Side-chain substitutions in a minibinder against a MYND-type domain-containing protein

The target was the MYND-type domain-containing protein from Tulosesus angulatus.

Target sequence: MSDSEYYPECGMCFEAPGKQVCSGCHKARYCSRSCQERAWEIHIFKCNTTRKPKSYQLLVRDIAEDCISTNRKVLRDWGFDRCKTEREITYLFNVYVGTYKILDIPMKTLDQWRRSGVLFEELKKIHDGMPEEARGAYLPWLMKNKHILDPSPP

Starting minibinder sequence: GLDVDDVAAQLPPDERERLLRTWARLERMAADTKRRYDASGSEEERAALEQLYIYVQWGLFAAVTPGATAVYFAKLQ

Folding the sequences together gives this model.
Amino acid sequence: MSDSEYYPECGMCFEAPGKQVCSGCHKARYCSRSCQERAWEIHIFKCNTTRKPKSYQLLVRDIAEDCISTNRKVLRDWGFDRCKTEREITYLFNVYVGTYKILDIPMKTLDQWRRSGVLFEELKKIHDGMPEEARGAYLPWLMKNKHILDPSPP
Amino acid sequence: GLDVDDVAAQLPPDERERLLRTWARLERMAADTKRRYDASGSEEERAALEQLYIYVQWGLFAAVTPGATAVYFAKLQ
């Protein structure tokens, strides 16, 4: 028969029992608050909640769909409205895609950097720490275009 | 994800050759990094090699996305 202590695995790490459940949908399970918070960037769009997603959560959805949305808050907060060409938009988007999906940095962390005014400086640290062969075109382009990450005018 | 061969097939010959050279170099770096990680007994060295491996994965990502990424800027204008 089933084990009385059996739990489905954590929906984020898949390495531990999912003893905690999302209070919003009662379906998603997590082993810890850390995993739950990490998963929220995607789960907010699947959860039965009336919360409005923040611009960084909308950006995560855009990354998952490989398509920049028309949401003006995303475009303003994340610098797309300061790009002059589709190529610049593509480069900027791919900076965020790579940082989130490859470097595994939470979008909430990038949002904290943005709100604190240090997003460019943190991305510069990442750029400078990479071997030149691994930098590609996106980060070197952004290092020469700091204004992209300046706040938009009101 | 993107397949490097599919991306390369869409490029002019000089860009295709550059992409495939870059890709091959980065794949060799990834393999060397993993070999050094597996052979290392030092926690500090293994952590540095993990970081290097992740940066090489960035390089592989960046190499293929310019040729295939068509970011659709949906209507706002």
């Amino acid at each position: 028969m089933s084990d009385s202590e059996y739990y489905p695995e954590c929906g984020m790490c898949f390495e531990a029992p999912g003893k905690q459940v999302c209070s919003g949908c009662h379906k998603a399970r997590y082993c810890s608050r850390s995993c739950q918070e990490r998963a929220w960037e995607i789960h907010i769009f699947k959860c039965n909640t009336t919360r409005k997603p923040k611009s960084y959560q909308l950006l995560v959805r855009d990354i998952a769909e490989d398509c920049i949305s028309t949401n003006r808050k995303v475009l303003r907060d994340w610098g797309f409205d300061r790009c002059k060409t589709e190529r610049e938009i593509t480069y900027l988007f791919n900076v965020y895609v790579g940082t989130y999906k490859i470097l595994d940095i939470p979008m909430k962390t990038l949002d904290q950097w943005r709100r604190s005014g240090v997003l460019f400086e943190e991305l510069k640290k990442i750029h400078d720490g990479m071997p030149e062969e691994a930098r590609g075109a996106y980060l070197p382009w952004l290092m020469k275009n700091k204004h992209i990450l300046d706040p938009s005018p009101p | 994800g993107l397949d490097v061969d599919d991306v390369a097939a869409q490029l002019p010959p000089d860009e295709r050759e550059r992409l495939l050279r870059t890709w091959a170099r980065l794949e060799r770096m990834a393999a060397d990094t993993k070999r050094r990680y597996d052979a290392s007994g030092s926690e500090e060295e293994r952590a540095a090699l993990e970081q290097l491996y992740i940066y090489v994965q960035w390089g592989l990502f960046a190499a293929v996305t310019p040729g295939a990424t068509a970011v659709y800027f949906a209507k706002l204008q």

All structures and binding outcomes here were computed, with each outcome judged from a predicted interface rather than measured.

The first variant, L52K with Y72E, was predicted to bind worse than the starting design. The binder's Leu52 had rested against target Pro131, while Tyr72 only grazed target Cys67 and Ile68. Neither new residue kept a consistent contact. The binder also moved, and its Phe61 lost target Asn94 while its Thr65 lost a hydrogen bond to target Tyr138. Lysine may be a poor partner for a nonpolar proline ring, but either substitution could have been responsible.

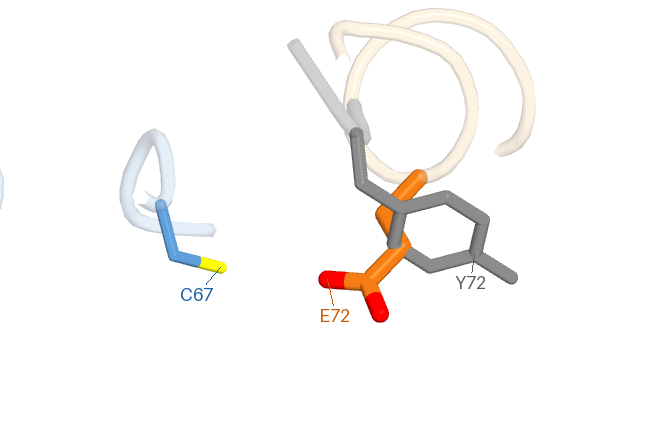
Y72E is shown near target Cys67, with the old side chain in gray, the new one in orange and target residues in blue. Dashes in these pictures mark polar contacts in a single prediction; a bond that most other predictions lack is treated as absent in the text.

L26M with W58K was predicted to be very harmful. On the binder's second helix, Leu26 had touched target Ala134. On the third, Trp58 had lain against target Gly98, Thr99, Leu103, Met130, Arg135 and Leu139, and donated a hydrogen bond to the Arg135 backbone. The variant could not be placed reliably on the target. Putting a charge into that largely nonpolar pocket was a plausible cause, though L26M may have contributed.

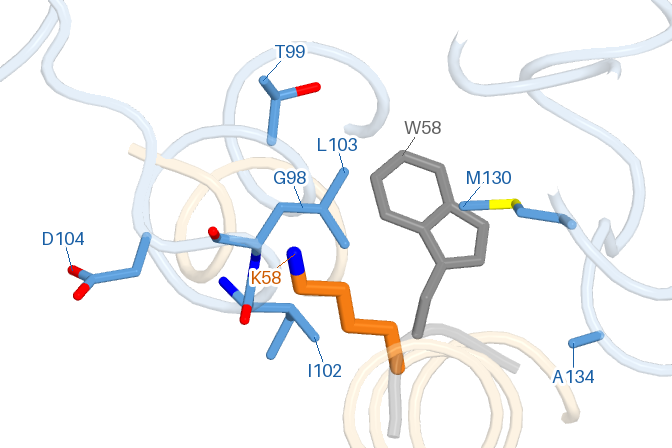
W58K is shown with the variant laid onto the earlier design's pose, among target Gly98, Thr99, Ile102, Leu103, Asp104, Met130 and Ala134.

Next came Y55H and L76A, together expected to reduce affinity. The binder's Tyr55 had covered target Leu103, Gly129, Met130 and Pro131. Histidine kept Met130 and Pro131 and hydrogen-bonded to the Gly129 backbone, but no longer reached Leu103. Near the binder's C-terminus, Leu76 gave up its contact with target Leu75, and the backbones of Ala76 and Ala74 bonded to target Thr70. The new hydrogen bonds apparently did not make up for the lost hydrophobic contact.

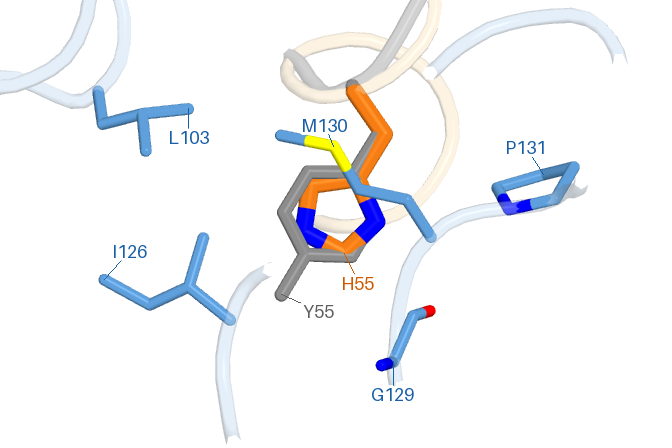
Y55H is shown with target Leu103, Ile126, Gly129, Met130 and Pro131.

The pair I54Y and V71T was predicted to destabilize the complex. The binder's Ile54 had sat against target Leu103, whereas tyrosine only brushed Ile102 and Leu103. Thr71 lost the faint contact that valine had made with target Ile68, and binder Leu26 picked up target Glu133. A compact aliphatic side chain may fit beside Leu103 better than a long ring, although position 54 was never changed alone.

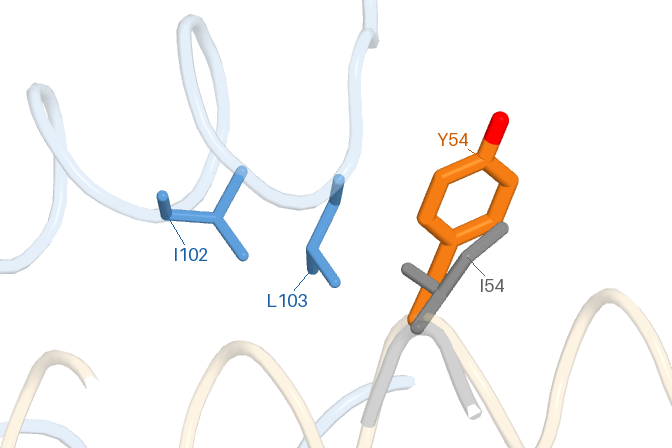
I54Y is shown beside target Ile102 and Leu103.

L26Y on its own was predicted to bind much worse. Where the binder's leucine had touched only target Ala134, tyrosine touched both Glu133 and Ala134 and hydrogen-bonded to the Glu133 backbone. These contacts did not explain the outcome, and they showed that added interactions need not mean a better prediction. The starting sequence remained the working design.

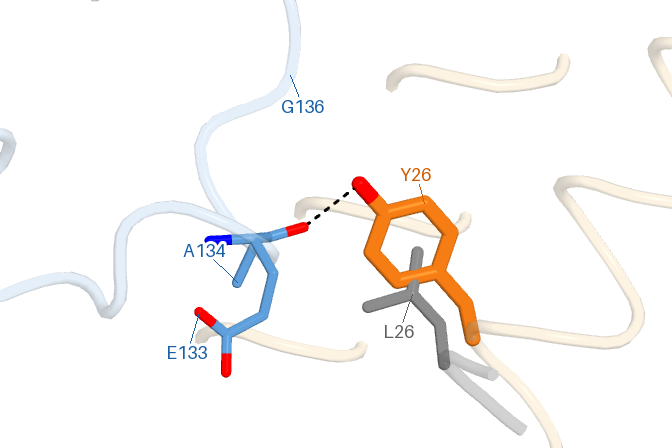
L26Y is shown with target Glu133, Ala134 and Gly136.

Combining G67A and A70E, both in the binder's third helix, was expected to enhance affinity greatly. Neither position had been in regular contact with the target, and Ala67 still was not. Glu70, however, lay against target Arg87 and formed a salt bridge with it. The binder settled into a new position in which its Pro66 gained target Tyr91 and Ala137, and its Phe73 gained Arg87.

The charge pair probably anchored this end of the helix. Alanine also favors a helix more than glycine does, so G67A could have helped without touching the target, and the credit could not be divided. Both substitutions were carried forward into the working design.

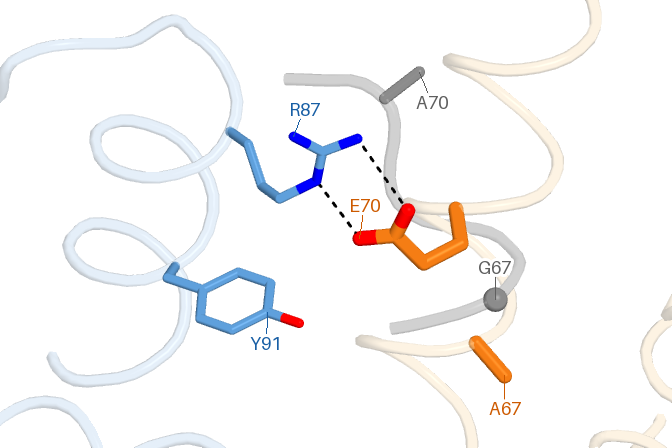
A70E and G67A are shown with the old binder laid onto the new pose, near target Arg87 and Tyr91.

Against this new working design, Y55D with A62Q was predicted to be strongly harmful. Binder Asp55 retained only target Met130 from the patch that tyrosine had covered. Binder Ala62 had nestled against target Gly136 and Tyr138, with a backbone-to-backbone hydrogen bond to Ala137. Glutamine kept the first two contacts but bonded instead to the backbones of Ala134, Arg135, Tyr138 and Leu139. Elsewhere, binder Leu26 gained target Glu133 and binder Pro66 lost target Tyr91. A short, charged residue on the nonpolar patch, crowding at position 62, or both may have outweighed the new bonds.

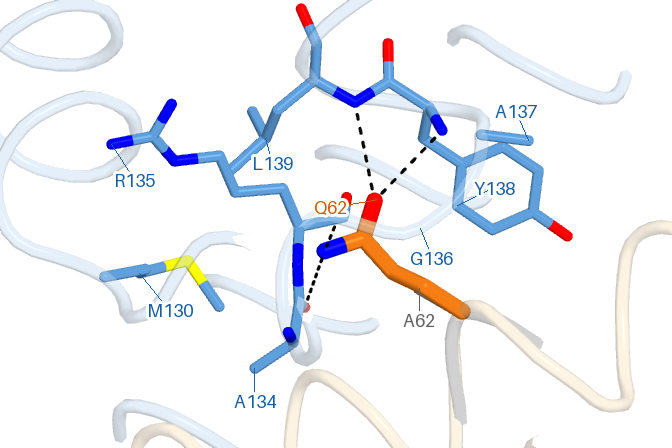
A62Q is shown with target Met130, Ala134, Arg135, Gly136, Ala137, Tyr138 and Leu139.

The variant carrying L26M and F61L was predicted to destabilize the complex severely. Binder Leu26 had been touching target Ala134, and the ring of Phe61 had spanned target Asn94, Val97, Gly98, Ile102 and Tyr138. No dependable binding arrangement emerged after the change. Leucine may have been too small to cover that surface, but L26M was present in both variants so far that gave no reliable placement, so the loss could not be pinned on F61L.

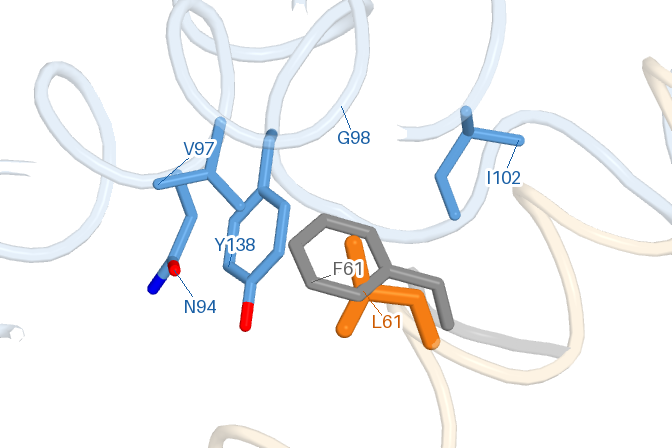
F61L is shown with target Asn94, Val97, Gly98, Ile102 and Tyr138.

A single substitution, W58M, was expected to reduce affinity. Methionine kept the binder in touch with target Gly98, Leu103 and Met130 and added Ile102, but lost Leu139 and the hydrogen bond to the Arg135 backbone. Binder Leu26 and Met29 gained target Glu133, while Met29 left target Pro131 and Pro66 left target Tyr91. Hydrophobicity alone seemed insufficient here, since tryptophan also supplies a broad, rigid ring and a hydrogen-bond donor.

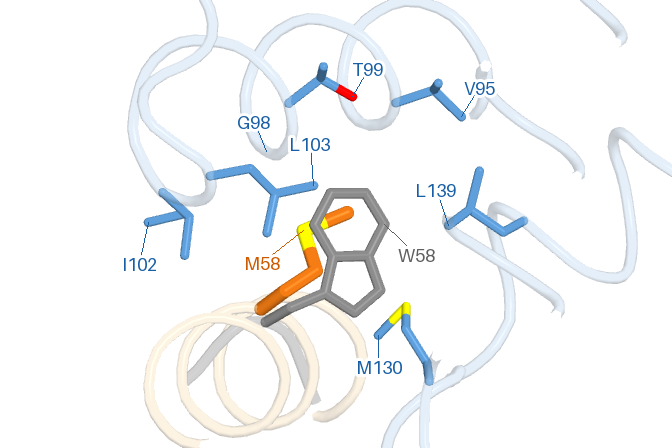
W58M is shown among target Val95, Gly98, Thr99, Ile102, Leu103, Met130 and Leu139.

With F73E, the binder was predicted to bind far worse. Its phenylalanine had lain against target Glu86 and Arg87, whereas glutamate made only glancing contact with Arg87. Binder Pro66 also lost target Tyr91 and Ala137. A nearby arginine did not automatically make an acid suitable. The ring probably used the nonpolar stems of the two charged side chains, and a carboxylate may have been repelled by target Glu86 or the binder's own Glu70.

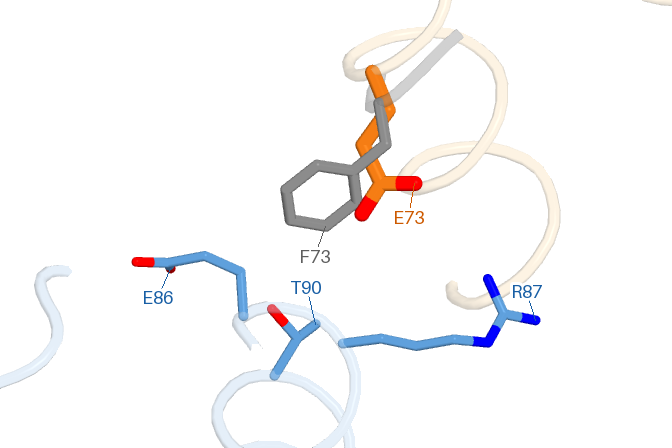
F73E is shown with target Glu86, Arg87 and Thr90.

R25Q with A62I was predicted to be very harmful. Binder position 25 only skimmed target Glu133 before and after. Ile62 kept target Tyr138 but lost Gly136 and the backbone bond with Ala137. Binder Leu26 gained Glu133, but Trp58 lost its bond to target Arg135, and Phe61 lost target Asn94 and Tyr138. This suggested that the branched isoleucine pushed the helix away from the target, though an effect of R25Q was not excluded.

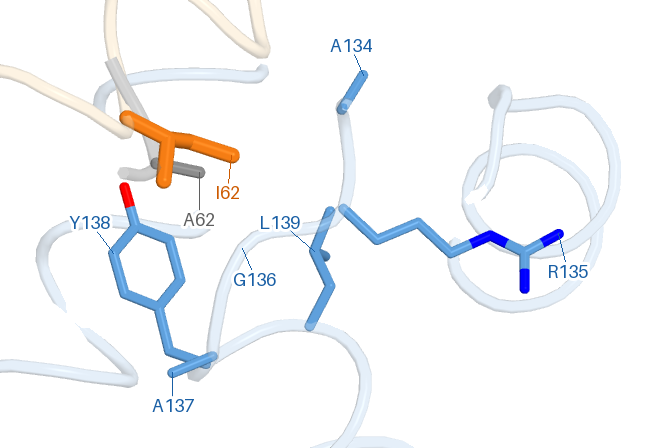
A62I is shown with target Ala134, Arg135, Gly136, Ala137, Tyr138 and Leu139.

A62S was predicted to be harmless, performing about like the working design. Serine preserved the binder's backbone hydrogen bond with target Ala137 and its contact with Tyr138, though not the one with Gly136. A small side chain therefore seemed acceptable here even when polar. With no clear gain, alanine was kept.

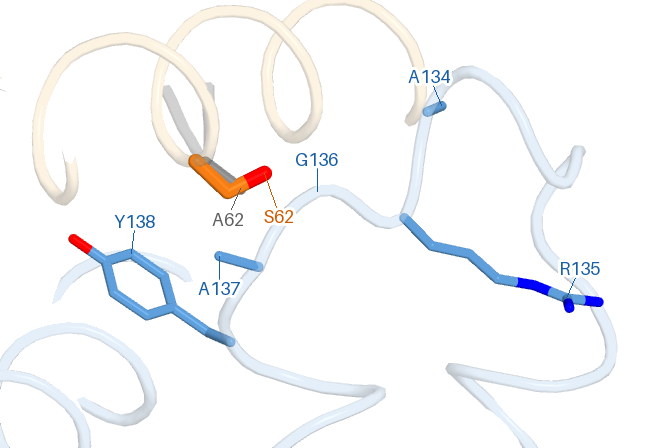
A62S is shown with target Ala134, Arg135, Gly136, Ala137 and Tyr138.

The substitution P66M was predicted to stabilize the complex. Like the binder's proline, methionine contacted target Tyr91, Ala137 and Tyr138, and its backbone now also hydrogen-bonded to Tyr138. Binder Phe61 lost its contact with that tyrosine. Proline lacks a backbone NH and strains the middle of a helix, so removing it may have improved the local backbone while preserving the nonpolar contacts. Met66 joined Ala67 and Glu70 in the working design.

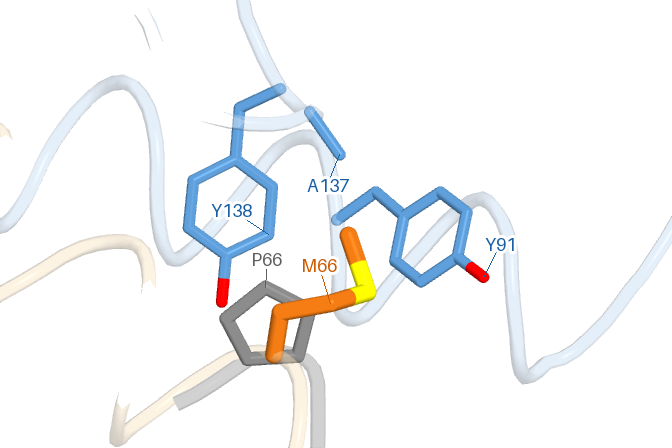
P66M is shown with target Tyr91, Ala137 and Tyr138.

A62N together with E70A was expected to reduce affinity sharply. Binder Asn62 kept alanine's contact with target Tyr138 and added Gly136. Returning position 70 to alanine removed both the salt bridge with target Arg87 and a hydrogen bond that Glu70 now made to target Tyr91. This fitted an anchoring role for the glutamate, although asparagine might also have been too large at position 62.

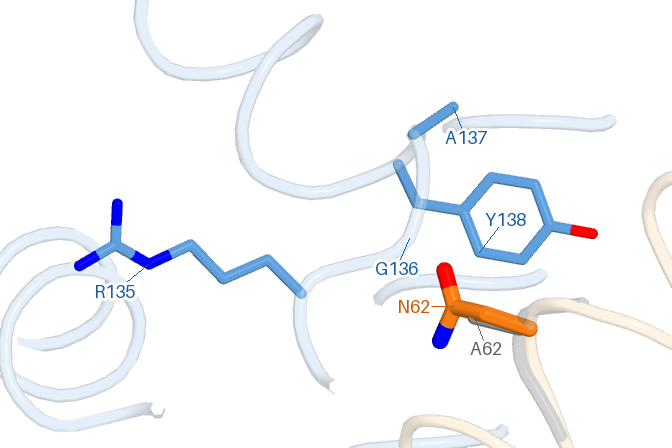
A62N is shown with target Arg135, Gly136, Ala137 and Tyr138.

M66Y was predicted to bind about as well as the working design. The binder's tyrosine reproduced methionine's contacts with target Tyr91, Ala137 and Tyr138, including the hydrogen bond from its backbone to Tyr138. That two such different side chains behaved alike supported the idea that the earlier gain came from removing proline. Methionine stayed.

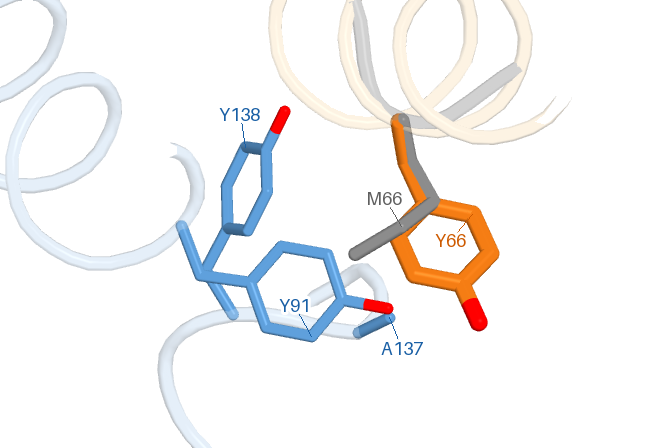
M66Y is shown with target Tyr91, Ala137 and Tyr138.

Pairing L26Y with W58T was predicted to destabilize the complex greatly. Binder Leu26 had contacted target Ala134, and Trp58 had filled the pocket lined by target Gly98, Leu103, Met130, Arg135 and Leu139. The variant's position on the target was too uncertain to assign contacts. Threonine would probably leave much of that pocket empty, but L26Y had already been very unfavorable alone in the starting design, so either could account for the result.

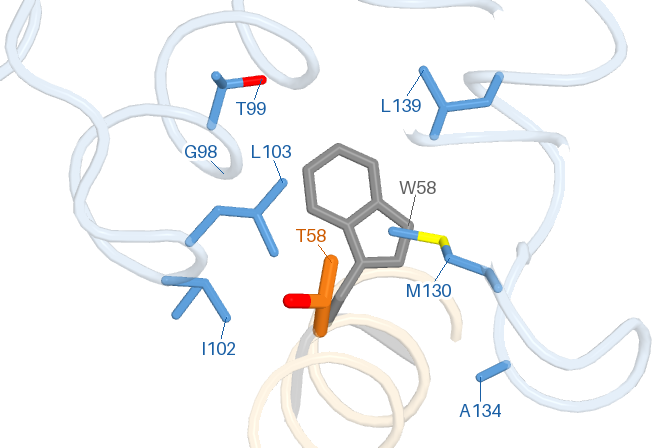
W58T is shown with the variant laid onto the earlier design's pose, among target Gly98, Thr99, Ile102, Leu103, Met130, Ala134 and Leu139.

R25Y was predicted to be harmless, with no clear benefit. The binder's arginine had hardly reached target Glu133, and tyrosine made fuller contact with it, while binder Met29 lost target Pro131. The two changes may have offset each other, or this edge of the interface may matter little. Arginine was retained.

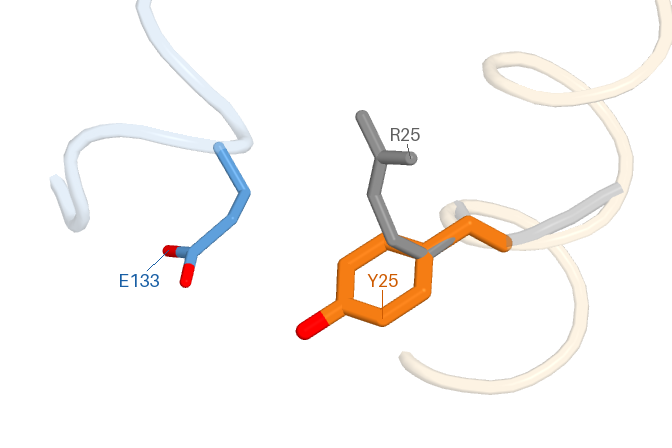
R25Y is shown beside target Glu133.

The best design overall carried P66M, G67A and A70E. It was predicted to bind far better than the starting design, and its interface was modelled with confidence.

Final minibinder sequence: GLDVDDVAAQLPPDERERLLRTWARLERMAADTKRRYDASGSEEERAALEQLYIYVQWGLFAAVTMAATEVYFAKLQ

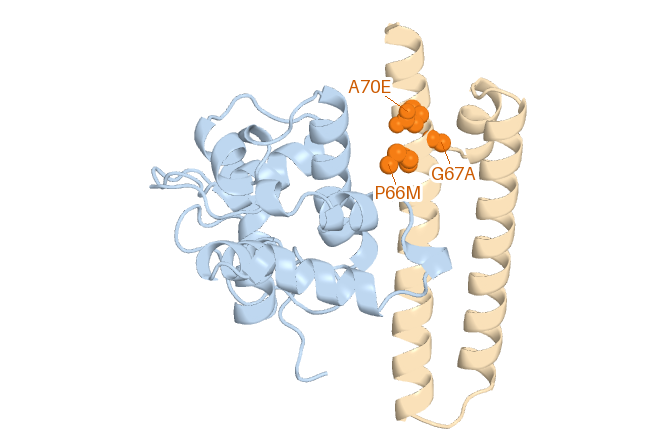
The whole final complex is shown with the target in pale blue, the binder in pale orange and the side chains that differ from the start as orange spheres.

For this target, the predictions favored an interface carried mainly by the binder's third helix. Its center called for tryptophan at position 58, filling the pocket around target Leu103, Met130 and Leu139 and bonding to the Arg135 backbone. The flanking Leu52, Ile54, Tyr55 and Phe61 also looked worth keeping as aliphatic and aromatic cover, though each was only changed alongside another position. Position 62 appeared to need a small residue, alanine or serine, next to the target's Gly136 to Tyr138 stretch.

Farther along, the predictions favored methionine or tyrosine over proline at binder position 66, against target Tyr91 and Tyr138. They also favored alanine at 67 together with glutamate at 70, the latter pairing with target Arg87, and phenylalanine at 73 over target Glu86 and Arg87. On the second helix, leucine was preferred at 26, while 25 accepted arginine or tyrosine.

The changes to avoid, by these predictions, were shrinking the aromatic residues or replacing them with charged ones, placing tyrosine at 26, and probably adding bulk at 62. New hydrogen bonds did not rescue variants that had also given up nonpolar contact.